# A minibinder against SecB

The target is the protein-export chaperone SecB from Myroides odoratimimus.

Target sequence: MEQKENKARLQFENFVVPEFYAQKIVDDSGFENIFDLEPRAVISRKEKQFHISIAIELVDLDSGIKINMLGIGVFSYDVGNEEELLSYMGLNGPAIVFPYLRSFISTYTANSGLNTVTIPTLNLSMFKQSIIENIIDLDNE

Starting binder: MSRDADIPPERREEVLRDARANGADVEPDDPISAMELGPLTYYRIEARRARYVLHYIGDRLLIVWRFPR

The predicted pose of the binder on its target:
């Protein structure tokens, strides 16, 4: 009984990459190392589903590569507590999606004849407030 | 799931207009492709100084992502 109810609270359904771009840096003049990450949340309360989108801008001069990526994780949930739901969107969701982007970038670079680039581990809790403040609710027009 | 699609001329004009309204520096002939994920549609614009991804549900623009070149 309790296991069934707990199992249904938050489920990660899918991960997709609508945008990925990689460029080999031949001449690094005018480039600086960059690692910028921007997470956002979109929710449908009627469908009990939210998406976590994470955009990455990466310039790694040591490996000579520039990468832009947008990854989107799709989640379904079954909770009525608003505080818990905001925590899912601001903490749990991003923490689940981020390793997928990390793995995608590592796999791409390893398979491209380049040095493998692995984005660093981050404390994603630093993004919680920004994500929560900028939630897009599909049921509010 | 992901694929480029022919974009009707009227819709292309709307996407470019929405991009400009959100500060994007796009030209009428910049390449645009579309991708669908469930009810959401994503338009990618290959502009001179940046790539943009516009997220829609129906006619409602949700997010504009900017990736500088």
């Amino acid at each position: 009984m309790e296991q069934k109810e707990n199992k249904a609270r938050l489920q990660f359904e899918n991960f997709v990459v609508p945008e990925f771009y990689a460029q080999k840096i031949v001449d690094d003049s005018g480039f600086e190392n960059i690692f910028d990450l921007e997470p956002r949340a979109v929710i449908s309360r009627k469908e009990k589903q939210f998406h976590i989108s994470i955009a990455i801008e990466l310039v790694d001069l040591d490996s000579g590569i520039k990468i832009n990526m947008l990854g989107i994780g799709v989640f379904s949930y079954d909770v009525g507590n608003e505080e818990e739901l905001l925590s899912y969107m601001g903490l749990n969701g991003p923490a689940i999606v981020f390793p997928y982007l990390r793995s995608f970038i590592s796999t791409y670079t390893a398979n491209s004849g380049l040095n493998t680039v692995t984005i660093p581990t981050l404390n994603l809790s630093m993004f919680k407030q920004s994500i929560i403040e900028n939630i897009i609710d599909l049921d509010n027009e | 799931m992901s694929r480029d699609a022919d974009i009707p001329p009227e819709r292309r004009e709307e996407v470019l207009r929405d991009a400009r309204a959100n500060g994007a520096d796009v030209e009428p002939d910049d390449p645009i492709s579309a991708m669908e994920l469930g009810p959401l549609t994503y338009y990618r614009i290959e502009a001179r100084r940046a790539r943009y991804v516009l997220h829609y549900i129906g006619d409602r623009l949700l997010i504009v992502w900017r990736f500088p070149r």

Every structure and outcome here comes from a model's prediction, not from an experiment.

## Binder strands facing the target's sheet and tail

The first variant is M35Q+L62I. Binder M35 rests on target P18, and L62 on target I136 and L138. We'd expect binding to be weaker than that of the parent, here the starting design. No reliable pose emerges, so neither mutation can be singled out.

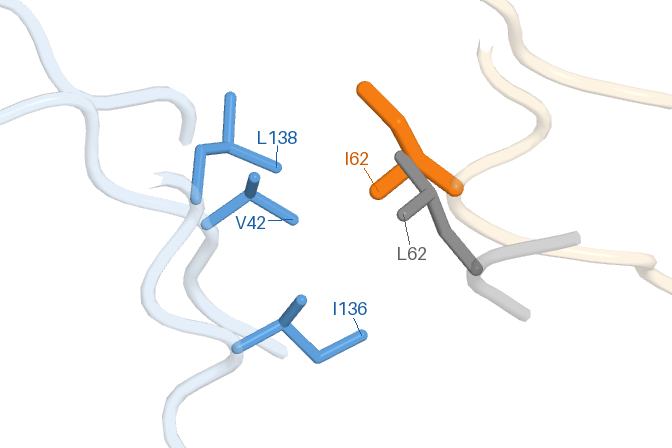
L62I near target V42, I136 and L138, with the old side chain gray, the new one orange and target residues blue. The close-ups each come from a single predicted structure, whose polar contacts are dashed; the discussion ignores those that don't recur across predictions.

H55E+I57K changes the third strand, where H55 grazes target S53 and I72, and I57 lies against target L138. Predicted binding improves greatly, and this becomes the parent. K57 keeps the L138 contact and adds a hydrogen bond to its backbone, while E55 only brushes target V42 and S53. Binder L40 now reaches target L138, and I63 reaches target R40. Lysine may suit this spot by combining a greasy stem with a donor tip, though E55 could share the credit.

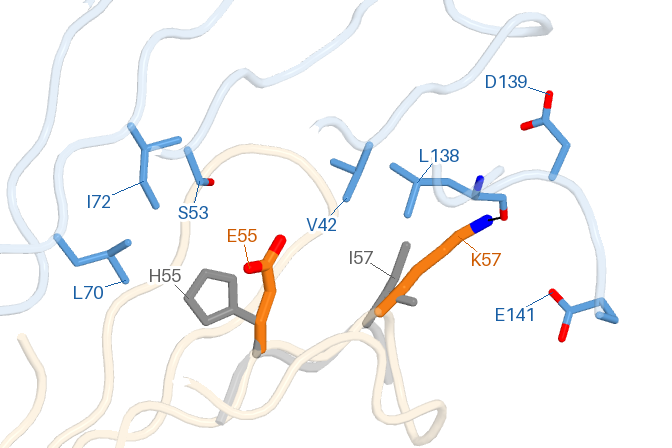
H55E+I57K near target V42, S53, L138 and D139.

In L40F+P68E, L40 starts against target H51 and L138, and P68 hydrogen-bonds through its backbone to target K66 and N68. The pair seems to hurt modelled binding badly. E68 keeps those bonds, but F40 loses H51, and binder M1, M35 and L37 each lose a contact, although E55 gains a hydrogen bond to target H51. The ring may fit poorly, or E68 may be repelled by nearby target E57.

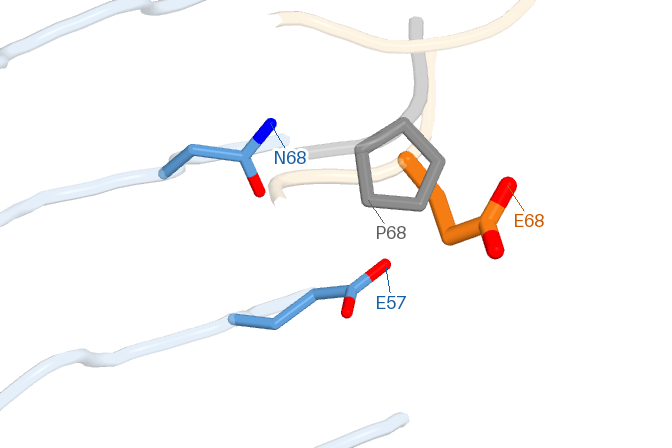
P68E near target E57 and N68.

L62E+R69F replaces L62, which sits on target I136 and L138, and R69, a loop residue skimming target Y21 and K66. We'd expect far weaker binding than the parent's. The model cannot place the binder with confidence; a charge against two hydrophobic side chains is a plausible cause.

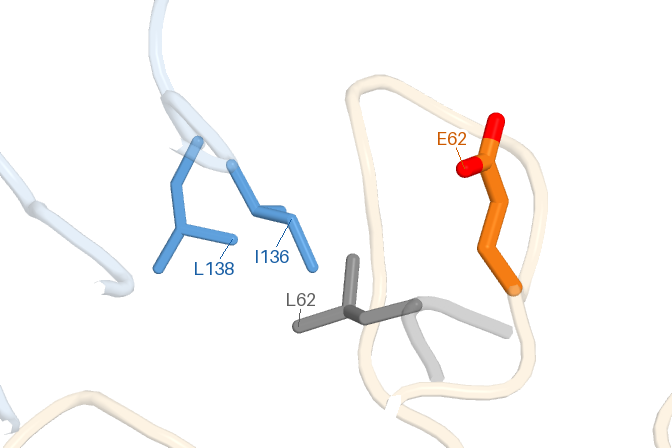
L62E near target I136 and L138.

## Around target E19

M35L+R51F alters M35, on target V16 and P18, and R51, which lies on target Y21 and forms a salt bridge with target E19. Computed binding worsens sharply. There is no dependable pose to inspect, but phenylalanine offers the acidic E19 no polar partner.

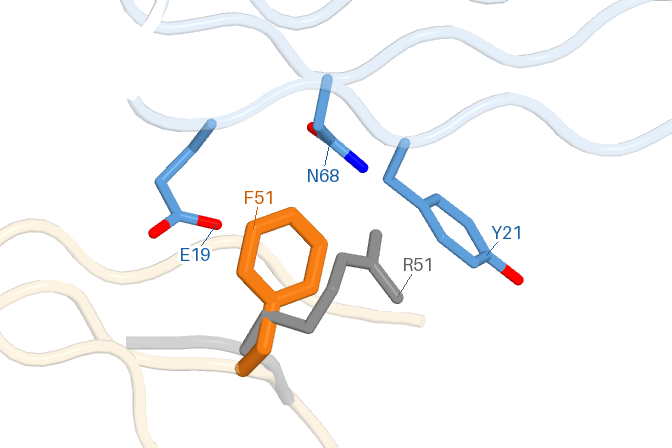
R51F near target E19, Y21 and N68.

I63T+F67L changes I63, against target R40 and I136, and F67, which spans target E19, A55, N68, M69 and L70. The prediction is a large loss of binding. T63 hardly reaches its partners, L67 retains only E19 and N68, and binder M35 and Y42 each lose a contact. Reduced hydrophobic coverage is the likely cost.

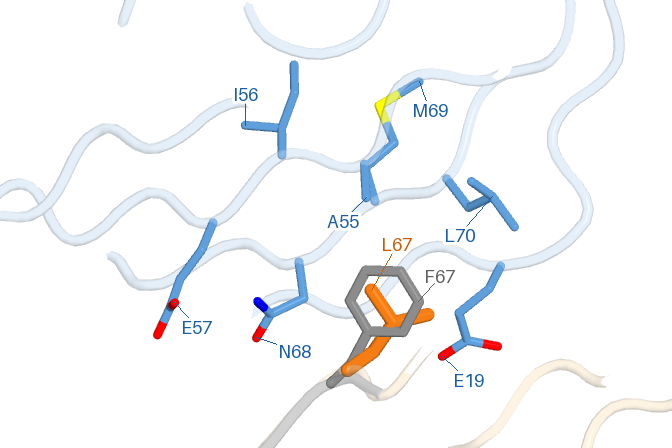
F67L near target E19, A55, N68, M69 and L70.

R51Q+F67Y revisits R51, paired with target E19, and F67, on the patch around target A55 and L70. Binding should be far weaker than the parent's. Q51 still touches target E19 and Y21 without the salt bridge, and Y67 loses L70. The missing charge or a poorly accommodated hydroxyl could be responsible.

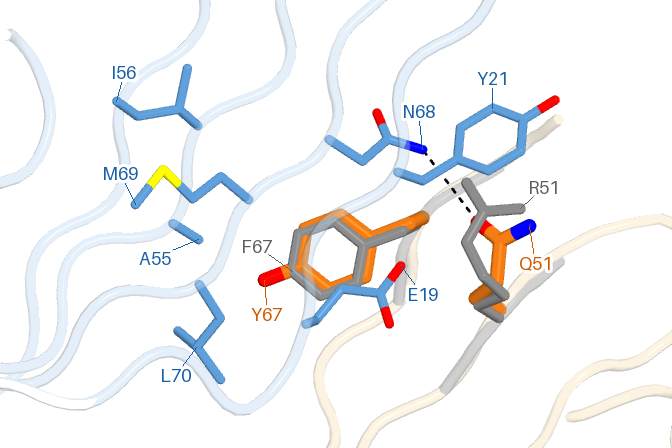
R51Q+F67Y near target E19, Y21, A55 and L70.

R44Y+I63G removes R44, the other salt-bridge partner of target E19, and the I63 side chain that meets target R40 and I136. Predicted binding falls steeply. Y44 instead contacts target P18 and hydrogen-bonds to its backbone, while binder M1 and Y42 lose P18 and M35 loses target V16. G63 scarcely touches R40, and glycine may also loosen the strand.

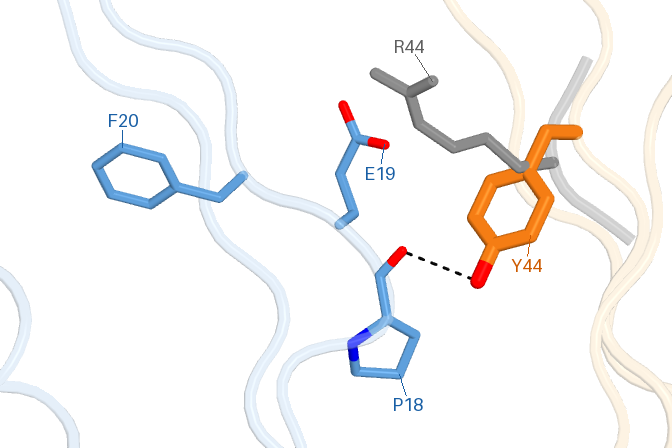
R44Y near target P18, E19 and F20.

## Noncontact positions and the patch around target V16

I32V+E46V changes two strand residues with no consistent target contact. This seems to help modelled binding, and the variant becomes the parent. Neither valine engages the target, and binder M1 and L62 lose target P18 and L138 respectively, so contacts do not explain the gain. Valine favors strands and may steady the binder's sheet.

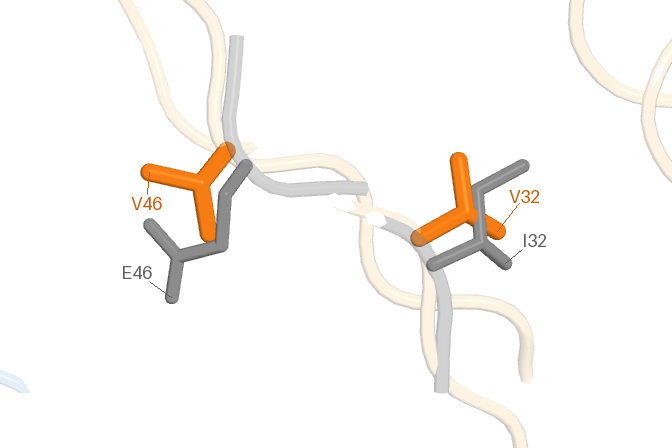
I32V+E46V, with no target residue close enough to draw.

M35W+F67L combines changes at M35, on target V16 and P18, and F67, on the patch around target A55 and L70. We'd expect binding on par with the parent's, which is retained. W35 touches only P18, and L67 touches target E19, Y21 and N68. Binder L62 regains target L138, but L37 loses target V74 and R51 loses its salt bridge. Neither that bridge nor the F67 ring looks indispensable, which casts suspicion on I63T in the earlier pairing, unless W35 compensates here.

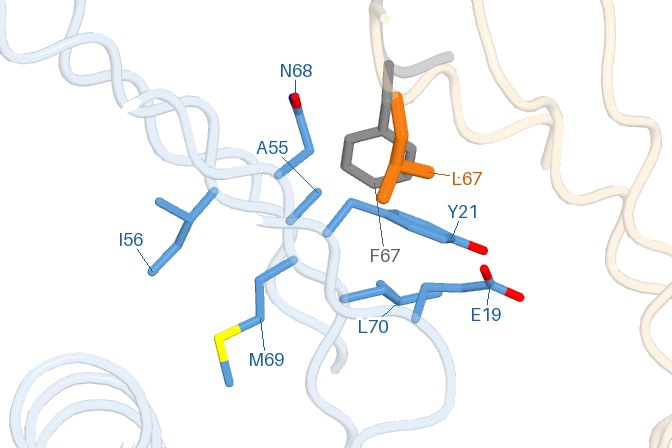
F67L near target E19, Y21, N68 and L70.

M35L+R60Y replaces M35, again on target V16 and P18, and R60, which hydrogen-bonds to the backbone of target D137 and N140. Computed binding worsens. L35 keeps only P18, and Y60 makes no lasting contact. Since W35 also gives up V16 without an overall penalty, the lost hydrogen bonds are the likelier cause.

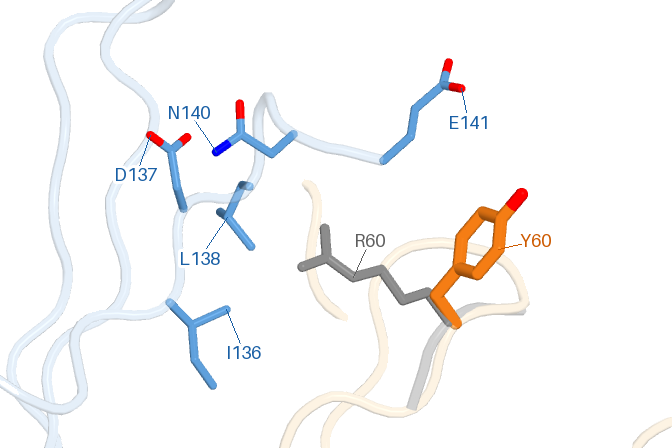
R60Y near target D137, L138 and N140.

L37V+V53I shortens L37, which touches target V16, H51, I72 and V74, and enlarges V53, on target E19 and L70. The pair looks neutral for predicted binding and is not kept. V37 holds only V16 and H51, I53 keeps both partners, and binder L62 regains target L138. Modest hydrophobic swaps appear acceptable here.

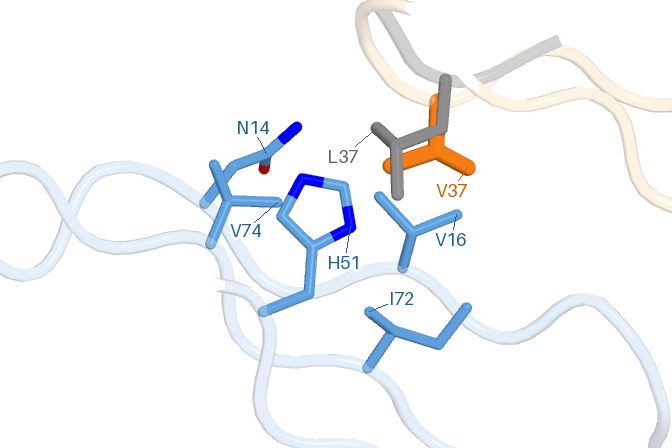
L37V near target V16, H51, I72 and V74.

L37E+L62I changes that same L37, on the patch around target V16, and L62, now touching only target I136. We'd expect binding far below the parent's. No trustworthy pose results. Burying glutamate on a largely hydrophobic patch is probably costly, but L62I has now appeared in two variants without a clear pose and may contribute.

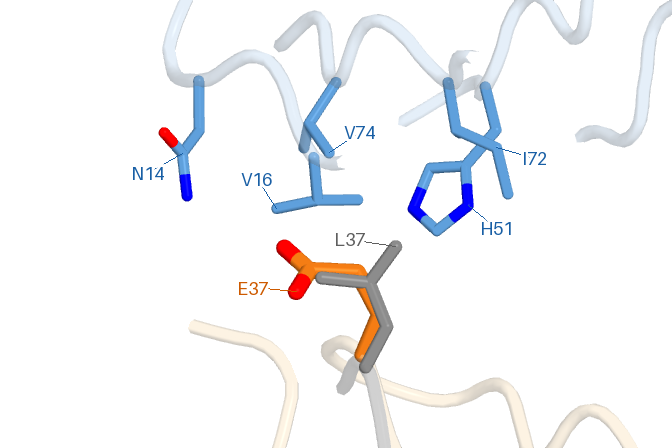
L37E near target V16, H51, I72 and V74.

## The target's tail and the binder's fourth strand

V32I+K57Y restores isoleucine at noncontacting position 32 and replaces K57, which lies on target L138 and bonds to its backbone. Modelled binding declines. Y57 still touches L138, as does binder L62 again, but the hydrogen bond is gone, and I32 makes no regular contact. This fits a role for the lysine tip, although undoing I32V may also matter.

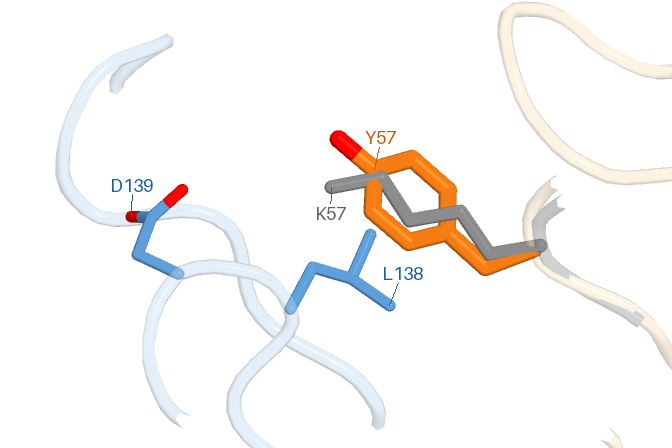
K57Y near target L138 and D139.

R60N+I63V shortens R60, bonded to the backbone of target D137 and N140, and I63, against target R40 and I136. The model suggests a heavy cost to binding. N60 has no persistent contact and V63 loses I136, so both positions probably need their reach.

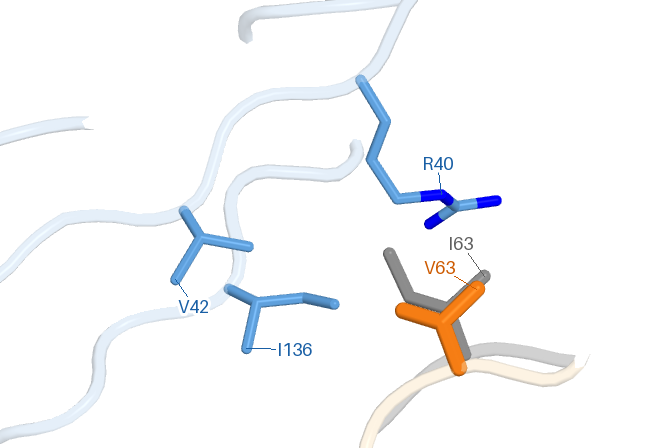
I63V near target R40, V42 and I136.

L37V+P68S changes L37, on target V16, H51, I72 and V74, and P68, which touches target E57 and makes backbone bonds to target K66 and N68. Expected binding matches the parent's, so the parent stays. V37 again loses I72 and V74. S68 keeps the backbone bonds and adds backbone and side-chain hydrogen bonds to E57, while binder M35 picks up target V17. The extra bonds bring no net gain, perhaps because water competes for them.

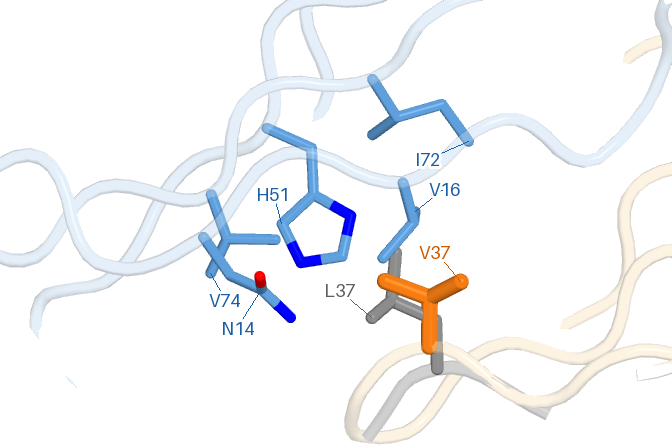
L37V near target N14, V16, H51 and I72.

R60K+F67S alters R60, which grips the backbone of target D137 and N140, and F67, spread across the patch around target A55 and L70. Predicted binding drops sharply. K60 bonds only to N140, S67 touches only target N68, and binder P68 loses its backbone bond to N68. Serine is probably too small to cover the patch, and lysine lacks arginine's forked set of donors.

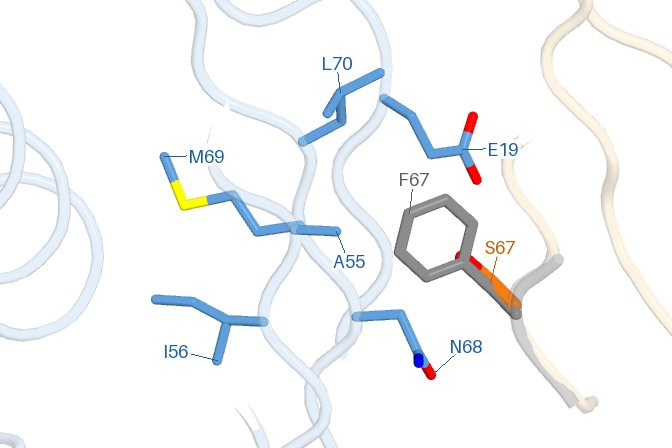
F67S near target E19, A55, N68 and L70.

L40V+W65E replaces L40, on target H51 and L138, and W65, which covers target E38, R40, S53, A55 and L70. This appears very damaging to computed binding. V40 keeps both partners and binder L62 regains L138, pointing toward W65E. E65 forms a salt bridge with R40 but sits near the like charge of E38 and gives up the ring's broad packing. Binder F67 also loses L70.

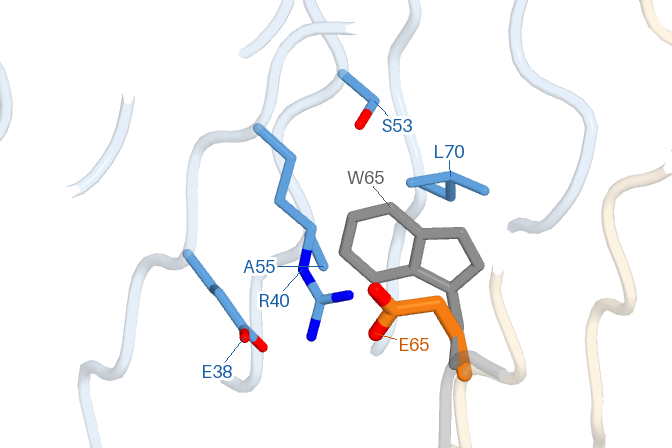
W65E near target E38, R40, S53, A55 and L70.

L40W+R51H enlarges L40, on target H51 and L138, and replaces binder R51, which touches target Y21 and pairs with target E19. We'd expect weaker binding than the parent's. Both new residues keep these neighbors, though binder H51 trades the salt bridge for a hydrogen bond. Binder M35, Y42 and K57 gain contacts, but L37 loses target H51 and I72, and V53 loses E19. The bulky tryptophan may disturb neighboring packing.

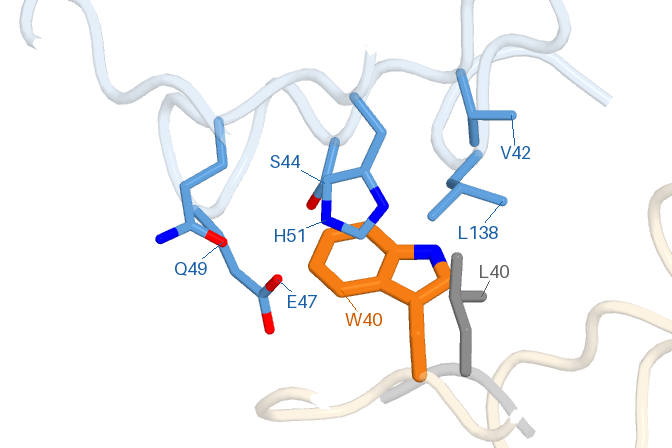
L40W near target V42, E47, H51 and L138.

## What SecB wants from a binder

The best design carries I32V+E46V+H55E+I57K. It is predicted to bind far better than the start, with a confidently modelled interface.

Final binder: MSRDADIPPERREEVLRDARANGADVEPDDPVSAMELGPLTYYRIVARRARYVLEYKGDRLLIVWRFPR

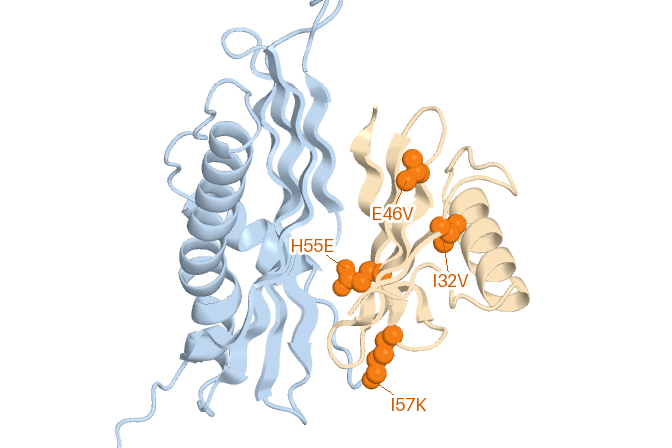
The final complex, with the target pale blue, the binder pale orange and side chains that differ from the start as orange spheres.

The predictions favor a hydrophobic fourth strand: L62 and I63 against target I136, W65 across the surface from target E38 to L70, and F67 beside it, with leucine at 67 tolerated alongside M35W. Binder position 68 bonds through its backbone to target K66 and N68, and accepts proline or serine.

Long basic side chains are favored around this core, with R44 and R51 at target E19, and K57 and R60 donating hydrogen bonds to the backbone of the target's acidic tail. Binder M35, L37, L40, Y42 and V53 supply further packing, with some latitude at 35, 37 and 53. Valines at 32 and 46 are favored as a pair despite lying off the interface.

The predictions argue against glutamate at binder positions 37, 62 or 65, isoleucine at 62, smaller residues at 63, serine at 67, aromatics at 40, and replacing the interface arginines. Every variant carries two mutations, so these single-position preferences remain inferences.